A nanobody against a DUF771 domain protein from Listeria booriae

A lone cysteine, followed by two glycines and a phenylalanine, marks a loop of our target, a DUF771 domain-containing protein from Listeria booriae. That loop and the neighboring helices form the site for a 118-residue nanobody. Every structure and outcome here comes from prediction, and none has been checked by experiment.

Target sequence: MIEVKIPIPEDFVLIPKEAYEGLMNAQLEGKWWKMSDLKAHTNLSKEVLESKILLRPRFKQVLDVNCGGFVKYPTGKGSHWLFLASEMTKFLNDYFPQIFAEK

Starting nanobody: QVQLVESGGGLVQAGGSLRLSCAASGSISSIMRMGWYRQAPGKERELVAAILTGSGLTYYADSVKGRFTISRDNAKNTVYLQMNSLKPEDTAVYYCAARYYSSLENYWGQGTQVTVSS

The predicted pose of the binder on its target:
């Protein structure tokens, strides 16, 4: 058995992966995305995001803030999409990819 | 395979208060939302209040805003529904529900009866 000890440079710290992931997620805390942010994050068009997820009734029942979710659906003229970034990111990581694989 | 155990239901006079509890156990790490639904006789089950486990964002049905408060004890994976200023129309079976990020479906508790007498 070979033991290896690696010194940590003075300007660096060693942290658990879970702590690092928590710090990265903290930059999304309280932030609401516009549609342009969601498009940039996913590299998908507004039309694809709407047709595959946002406007499907079963997803709307889960995602709409008026149904206990985290997406503000537009209600008319001058009303825009808003997404709670931290929750939307977790949703996309855990659920979204399977939707495209099953079509 | 989350397990949800409700408690705190009962009979109360109009204007009174009750506090419901729901303890979650089992596969709890990926739960997106915990909440309370209710079902009165002859009516469909309706969402009353919910709290997102990640952000803490809360939801209330219009019929209970200002009277009901949902809260969560992160350490115990328990959600509470404080029900104040109860009305006879609040009479229903109250169900705890949990929803994972990976599913569109709720997991349900067994329900607890709340009866508000006039």
């Amino acid at each position: 058995m070979i033991e290896v000890k690696i010194p940590i440079p003075e300007d660096f710290v060693l942290i658990p992966k879970e702590a690092y992931e928590g710090l990265m997620n903290a930059q999304l805390e309280g932030k609401w995305w516009k549609m342009s942010d969601l498009k940039a994050h996913t590299n998908l068009s507004k039309e694809v995001l709407e047709s595959k997820i946002l406007l499907r009734p079963r997803f709307k029942q889960v995602l709409d803030v008026n149904c206990g979710g985290f997406v503000k659906y537009p209600t008319g003229k001058g009303s825009h999409w808003l997404f709670l970034a931290s929750e939307m990111t977790k949703f996309l990581n855990d659920y979204f990819p399977q939707i495209f694989a099953e079509k | 395979q989350v397990q949800l155990v409700e408690s705190g239901g009962g009979l109360v006079q109009a204007g009174g208060s009750l506090r419901l509890s729901c303890a979650a156990s089992g596969s709890i790490s990926s739960i997106m939302r915990m909440g309370w639904y209710r079902q009165a006789p002859g009516k469909e089950r309706e969402l009353v209040a919910a709290i997102l486990t990640g952000s803490g964002l809360t939801y209330y049905a219009d019929s209970v805003k200002g009277r009901f408060t949902i809260s969560r004890d992160n350490a115990k994976n328990t959600v509470y529904l404080q029900m104040n200023s109860l009305k006879p129309e609040d009479t229903a079976v109250y169900y705890c529900a949990a929803r994972y990020y990976s599913s569109l479906e709720n997991y349900w508790g067994q329900g607890t009866q709340v009866t508000v007498s006039s």

Numbering is sequential along each chain and follows no antibody scheme. Swaps are always in the binder, and the residues they touch belong to the target. Each variant is built on, and compared with, the best design so far, called the template.

1. The variant combines S55Y, Y101H and E105D. Binder S55 in CDR2 hydrogen-bonds to target E87. In CDR3, Y101 also bonds to E87 and packs against K90, F91 and D94, while E105 has no stable partner. The set is computed to be unfavorable. Y55 lies against target G30 and L84, H101 reaches only K90, and D105 stays free. Losing the bonds to E87 and much of the ring's packing probably outweighs new backbone bonds from binder S102 and S103 to target Y95.

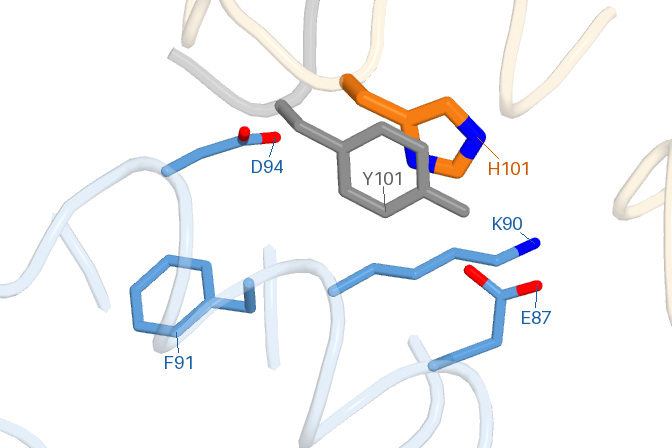
Y101H beside target E87, K90, F91 and D94, with the old side chain in gray, the new one in orange and target residues in blue. Each close-up shows one of several predicted models, with close polar atoms joined by dashes; the discussion ignores those that don't recur across predictions.

2. S102G removes a CDR3 side chain that only grazes target D94 and Y95. This swap is computed to be unfavorable. The backbone of G102 bonds to Y95 and Q98, binder S103 bonds to Y95, and binder L57 meets target F70. These gains do not explain the result, although the added flexibility of glycine may carry a cost.

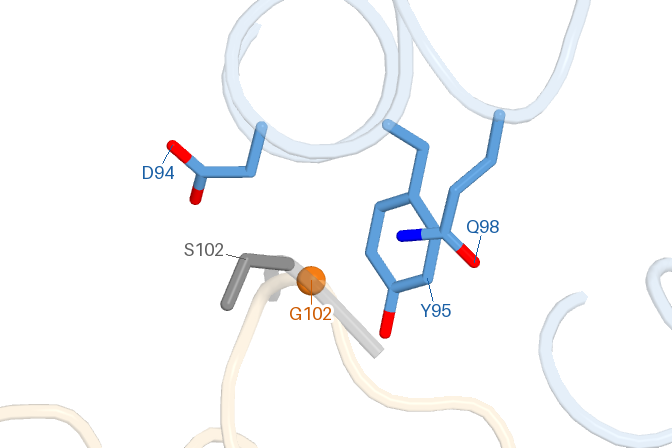
S102G near target D94, Y95 and Q98.

3. Next come G54R, Y101W and S102G. Binder G54 in CDR2 hardly reaches target E87, Y101 spans E87, K90, F91 and D94, and S102 skims D94 and Y95. The combination is computed to be favorable and becomes the template. R54 forms a salt bridge with E87, despite the like charge of nearby K90. W101 covers the same helical patch with a larger ring, the G102 backbone bonds to Y95 and Q98, and binder Y100 and S103 add backbone bonds to Y95. Since S102G alone was unfavorable, the gain presumably needs R54, W101 or both.

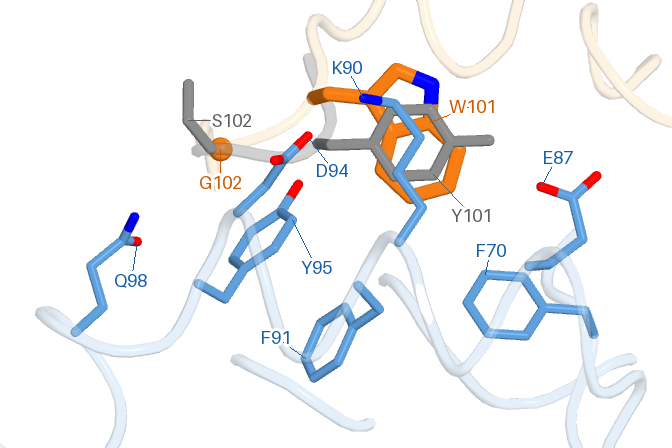
Y101W and S102G with target F70, E87, K90, F91, D94, Y95 and Q98.

4. A50T, S55R and G102V change a CDR2 alanine with no lasting contact, the serine bonded to target E87, and the glycine bonded to Y95 and Q98. Together they are computed to be strongly unfavorable. T50 touches target G68, and R55 packs against E29, L84 and E87 while bonding to S86. V102 lacks the Q98 bond, and binder Y100 loses its bond to Y95. A branched side chain may distort this part of CDR3, though the swaps cannot be separated.

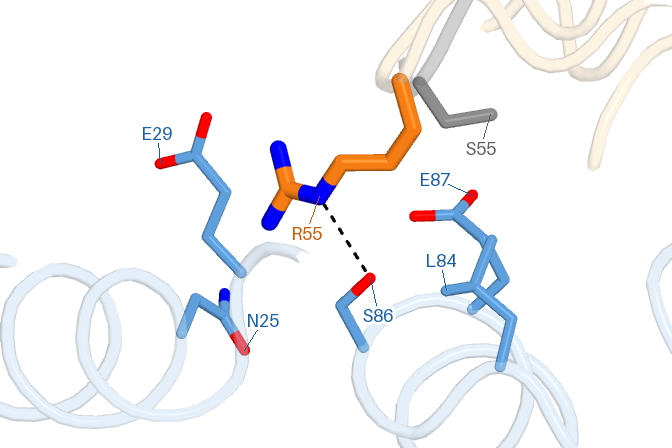
S55R among target N25, E29, L84, S86 and E87.

5. This variant carries L57F, Y59F and G102T. In CDR2, L57 rests on target F70, and Y59 bonds to the N66 backbone while packing against N66 and G68. G102 bonds to Y95 and Q98. The result is computed to be highly unfavorable. F57 moves to target W32 and L84, and binder F59, lacking a hydroxyl, retains only G68. T102 barely reaches Y95, and binder W101 leaves E87 and D94. Weakened contacts on both the loop and the helix probably contribute.

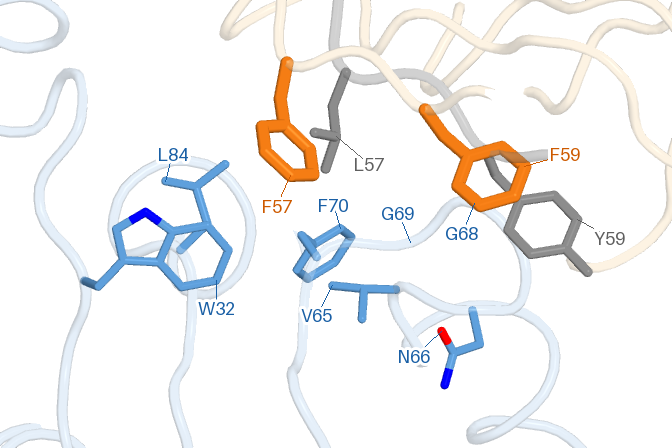
L57F and Y59F near target W32, N66, G68, F70 and L84.

6. The swaps are S29N, L52H and S55N. Binder S29 in CDR1 has no steady partner, L52 in CDR2 packs against target F70, and S55 bonds to E87. This trio is computed to be favorable, and all three enter the template. N29 remains free and N55 only brushes the target, but H52 bonds to the G68 backbone and packs against G69. Binder R33 trades its bond to the C67 backbone for bonds to those of Q61 and V62. Glycines leave the main chain accessible, so a polar ring plausibly suits this loop, though H52 is not tested alone.

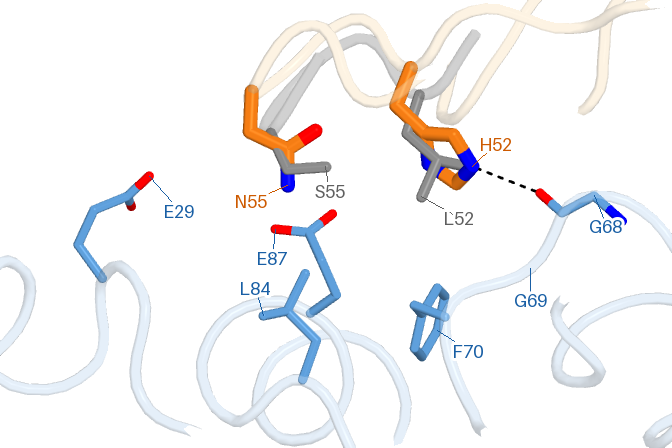
L52H and S55N with target E29, G68, G69, F70, L84 and E87.

7. N55K, R99W and E105Y are made together. Binder N55 lightly touches target E29, L84 and E87. In CDR3, R99 packs against V62, and E105 now has a salt bridge with R58. The variant is computed to be very unfavorable. The prediction settles on no reliable complex, so new contacts cannot be read. Crowding near V62 and loss of the salt bridge are possible causes.

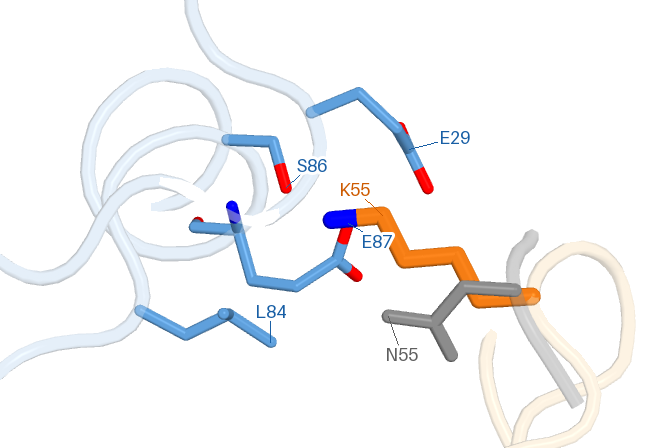
N55K, laid onto the template's pose, near target E29, L84, S86 and E87.

8. Consider R33Y, N55G and G102N. Binder R33 in CDR1 bonds to the backbones of target Q61, V62 and G68, N55 is marginal to the interface, and G102 bonds to Y95 and Q98. These swaps are computed to be markedly unfavorable, and the binder's placement becomes uncertain. Tyrosine cannot match arginine's spread of hydrogen-bond donors, but the change at 102 could matter as much.

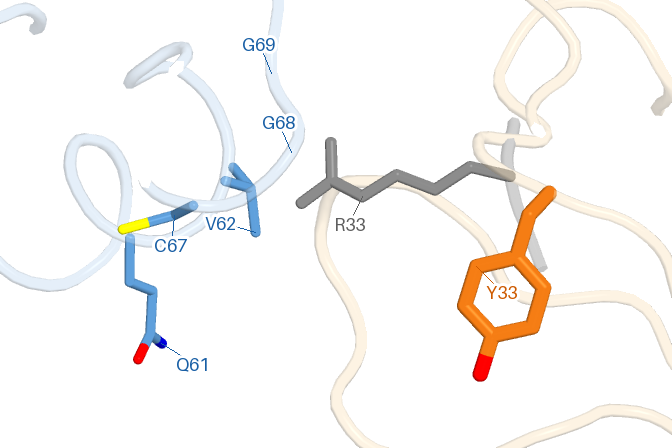
R33Y beside target Q61, V62, C67, G68 and G69.

9. Here R33Y accompanies Y100Q and L104P. Binder R33 bonds to the backbone around target V62 and G68, the Y100 backbone bonds to Y95, and L104 in CDR3 packs against R58, F59 and Y95. The outcome is computed to be strongly unfavorable, with no trustworthy pose. Besides the loss of arginine's donors, proline restricts the backbone and may reshape CDR3.

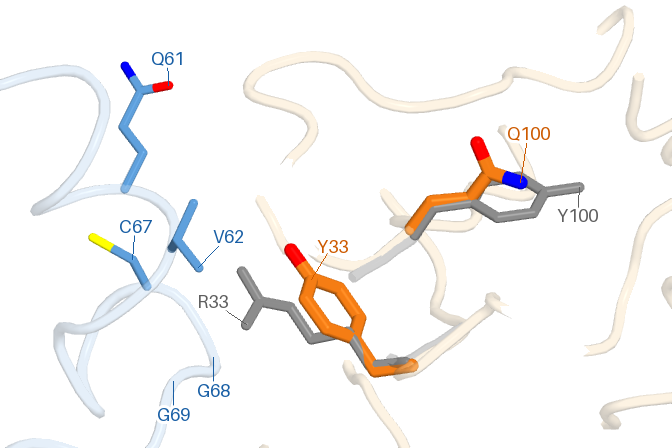
R33Y and Y100Q, laid onto the template's pose, with target Q61, V62, C67, G68 and G69.

10. R99L replaces the CDR3 arginine that packs against target V62. The swap is computed to be favorable and is carried forward. L99 touches the same valine, so no new partner accounts for the gain. A compact hydrocarbon probably suits this nonpolar neighbor better than a charged group, which is costly to shield from water.

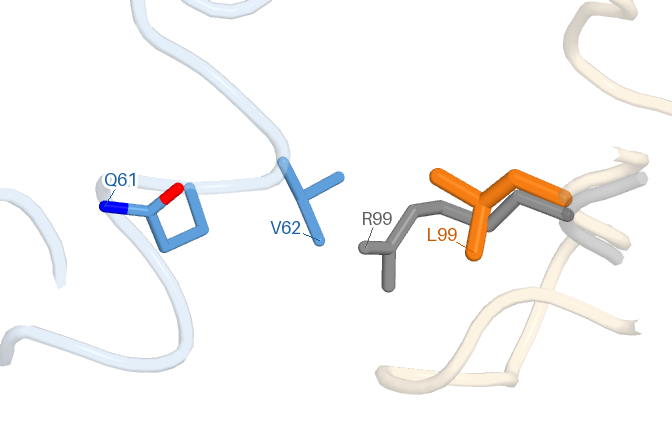
R99L next to target Q61 and V62.

11. G102F puts an aromatic ring on the residue whose backbone bonds to target Y95 and Q98. On its own, it is computed to be highly unfavorable. No dependable binding arrangement emerges. In this template, CDR3 seems to pass too close to the helix to accommodate the ring.

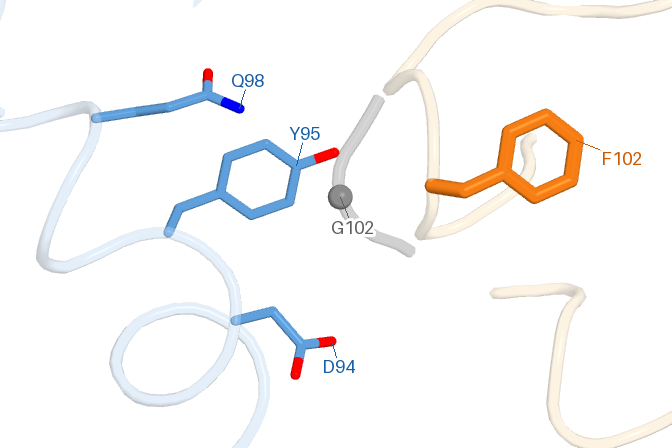
G102F near target D94, Y95 and Q98.

12. G102Q gives the same glycine, bonded to target Y95 and Q98, a flexible polar side chain. It is computed to be unfavorable by a wide margin. Q102 keeps the Y95 bond but loses Q98. In CDR1, binder M32 leaves target V62 and Y95, and R33 loses its bond to Q61. Added bulk at 102 apparently shifts the binder enough to disturb another loop.

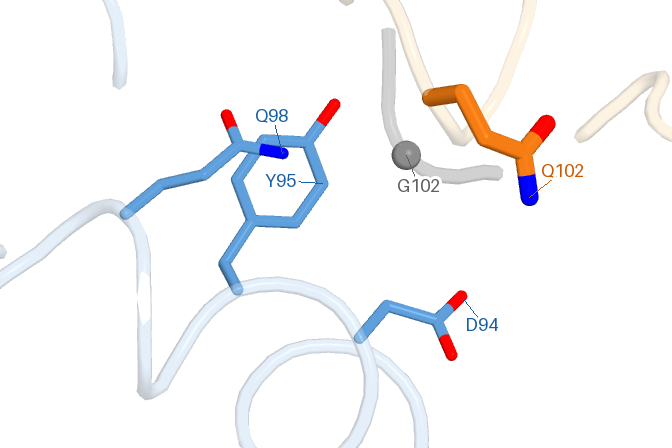
G102Q with target D94, Y95 and Q98.

13. L57Y, Y100L and G102F alter the leucine on target F70, the tyrosine whose backbone bonds to Y95, and the glycine bonded to Y95 and Q98. The group is computed to be very unfavorable and yields no credible pose. G102F alone does the same, so we learn little about its companions.

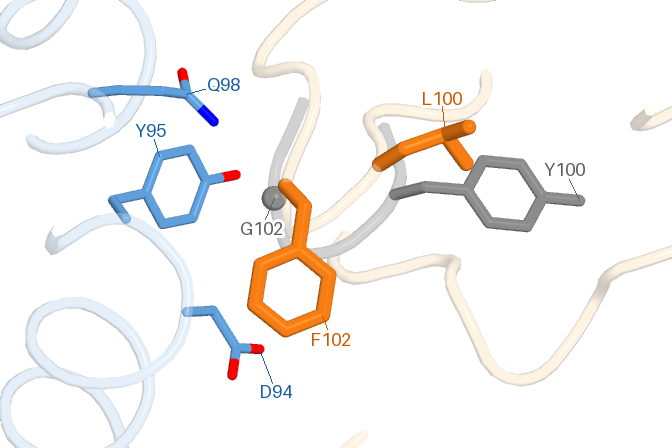
Y100L and G102F, laid onto the template's pose, near target D94, Y95 and Q98.

14. Y59R exchanges the CDR2 tyrosine that bonds to the target N66 backbone and packs against N66 and G68. The exchange is computed to be unfavorable. R59 reproduces those contacts, but others disappear: binder framework L47 with target C67, R54 with the S86 backbone, and E105 with R58. The rigid ring may seat the binder more precisely than a flexible arginine does.

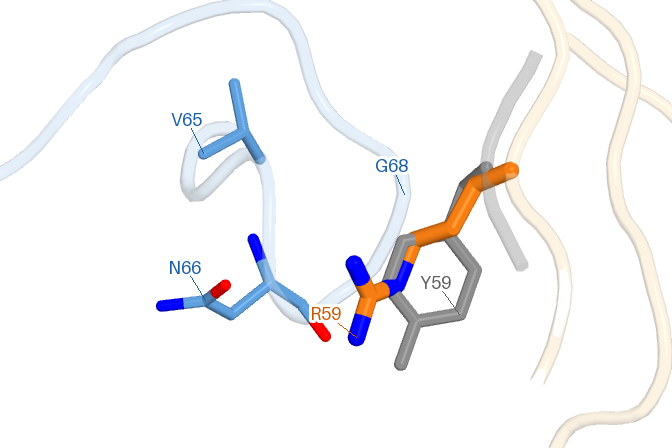
Y59R against target V65, N66 and G68.

15. S103T adds a methyl group to a CDR3 serine whose backbone bonds to target Y95. The effect is computed to be strongly unfavorable. T103 keeps that bond, yet binder M32 loses target V62 and Y95, and R33 loses Q61. This echoes G102Q and suggests that even a little extra bulk here displaces the binder.

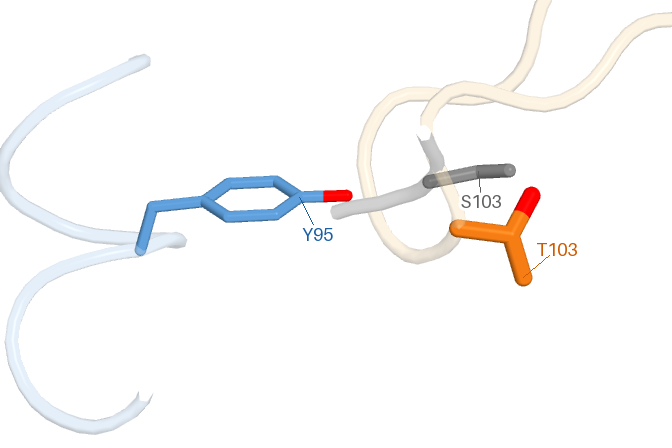
S103T beside target Y95.

16. Take M32F, Y59S and Y100V. Binder M32 packs against target V62 and Y95, Y59 holds N66 and G68, and the Y100 backbone bonds to Y95. Their joint effect is computed to be highly unfavorable. F32 keeps only V62, S59 merely grazes V65 and G68, and V100 retains its backbone bond. Binder R54 also loses target S86 and K90. Serine looks too short to reach N66, though its share of the cost is unknown.

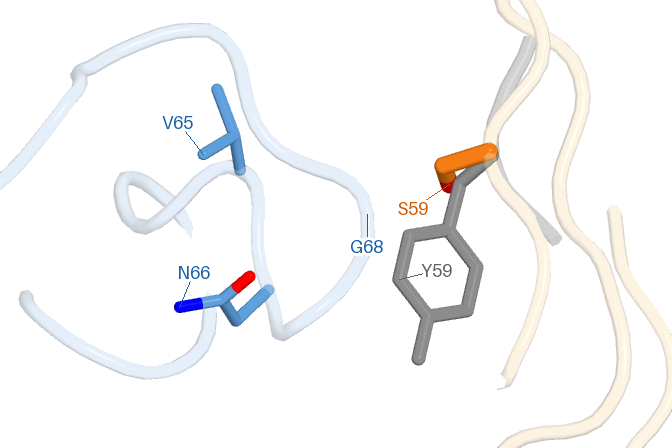
Y59S near target V65, N66 and G68.

17. The variant joins N55A, G102V and S103N. Binder N55 skims target E29, L84 and E87, while G102 bonds to Y95 and Q98, and S103 to Y95. It is computed to be markedly unfavorable. A55 packs against E87, and V102 and N103 both bond to Y95, but the Q98 bond is gone. Binder M32 loses Y95, and R33 loses its bonds to Q61 and V62. Crowding in CDR3 is again the likely cause.

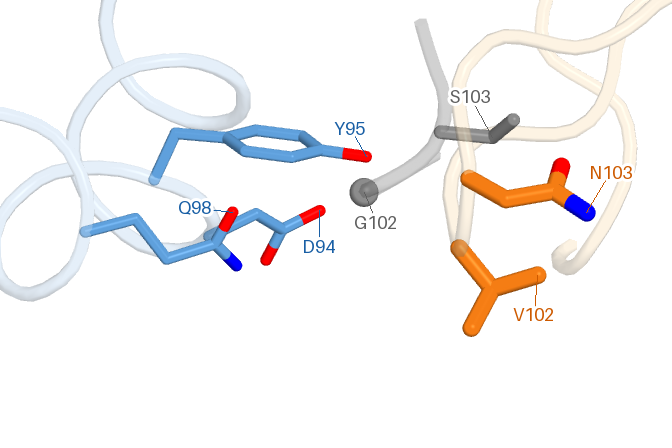
G102V and S103N with target D94, Y95 and Q98.

18. L104V shortens the CDR3 leucine lying on target R58, F59 and Y95. The swap is computed to be roughly neutral, so the template keeps leucine. V104 holds R58 and F59 and touches V62 in place of Y95, while binder E105 loses its salt bridge to R58. This patch appears to accept either aliphatic side chain, and the bridge seems dispensable here.

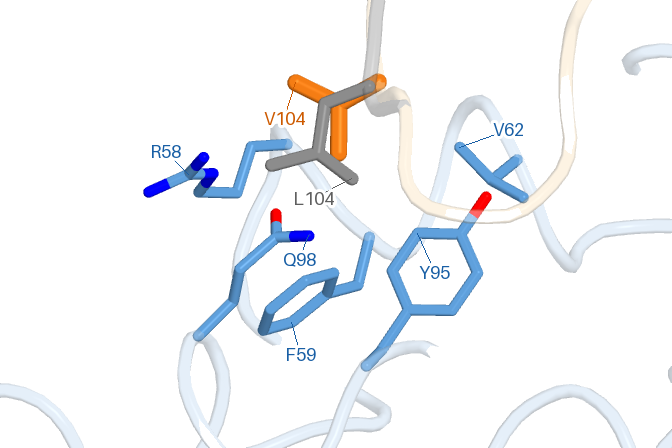
L104V among target R58, F59, V62, Y95 and Q98.

19. H52L, R54S and G102Y replace the histidine bonded to target G68, the arginine paired with E87, and the glycine bonded to Y95 and Q98. The combination is computed to be very unfavorable, and the predicted placement is unreliable. Both CDR2 swaps remove polar contacts, but by analogy with G102F, the ring at 102 could be enough to explain the result.

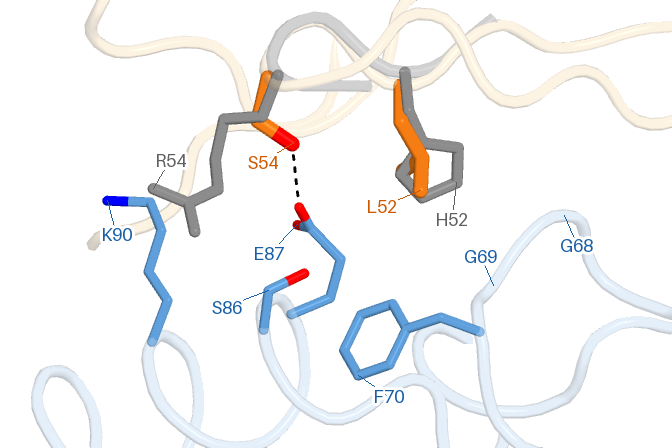
H52L and R54S near target G68, G69, F70, S86, E87 and K90.

The best design is variant 10, which carries S29N, L52H, G54R, S55N, R99L, Y101W and S102G. It is computed to be far more favorable than the start, and its interface is predicted with confidence.

Final nanobody: QVQLVESGGGLVQAGGSLRLSCAASGSINSIMRMGWYRQAPGKERELVAAIHTRNGLTYYADSVKGRFTISRDNAKNTVYLQMNSLKPEDTAVYYCAALYWGSLENYWGQGTQVTVSS

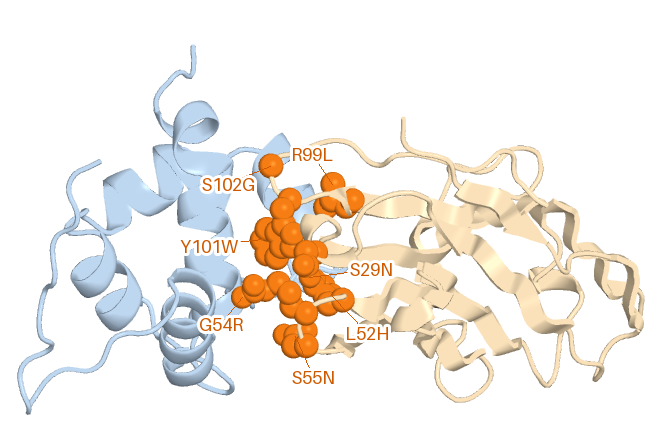
The final complex, with the target in pale blue, the binder in pale orange and side chains that differ from the start as orange spheres.

What does this target want? Along its cysteine loop and the adjoining helix, the predictions favor side chains that can bond to exposed backbone: binder R33 to target Q61, V62 and G68, H52 to G68, and Y59 to N66. At 59, tyrosine is preferred to arginine. They also favor nonpolar cover, with binder M32 and L99 on target V62, L57 on F70, L47 on C67, and leucine or valine at 104 on R58 and F59. Near target E87, K90 and F91, the favored design places an arginine at 54 and a broad tryptophan ring at 101, although these are only introduced together.

Beside target Y95 and Q98, the predictions favor a close approach by the CDR3 backbone at 100, 102 and 103. With R54 and W101 in place, that means glycine at 102 and serine at 103, even though glycine is no help in the starting design. The clearest things to avoid are larger side chains at those two positions and, less severely, arginine in place of leucine at 99.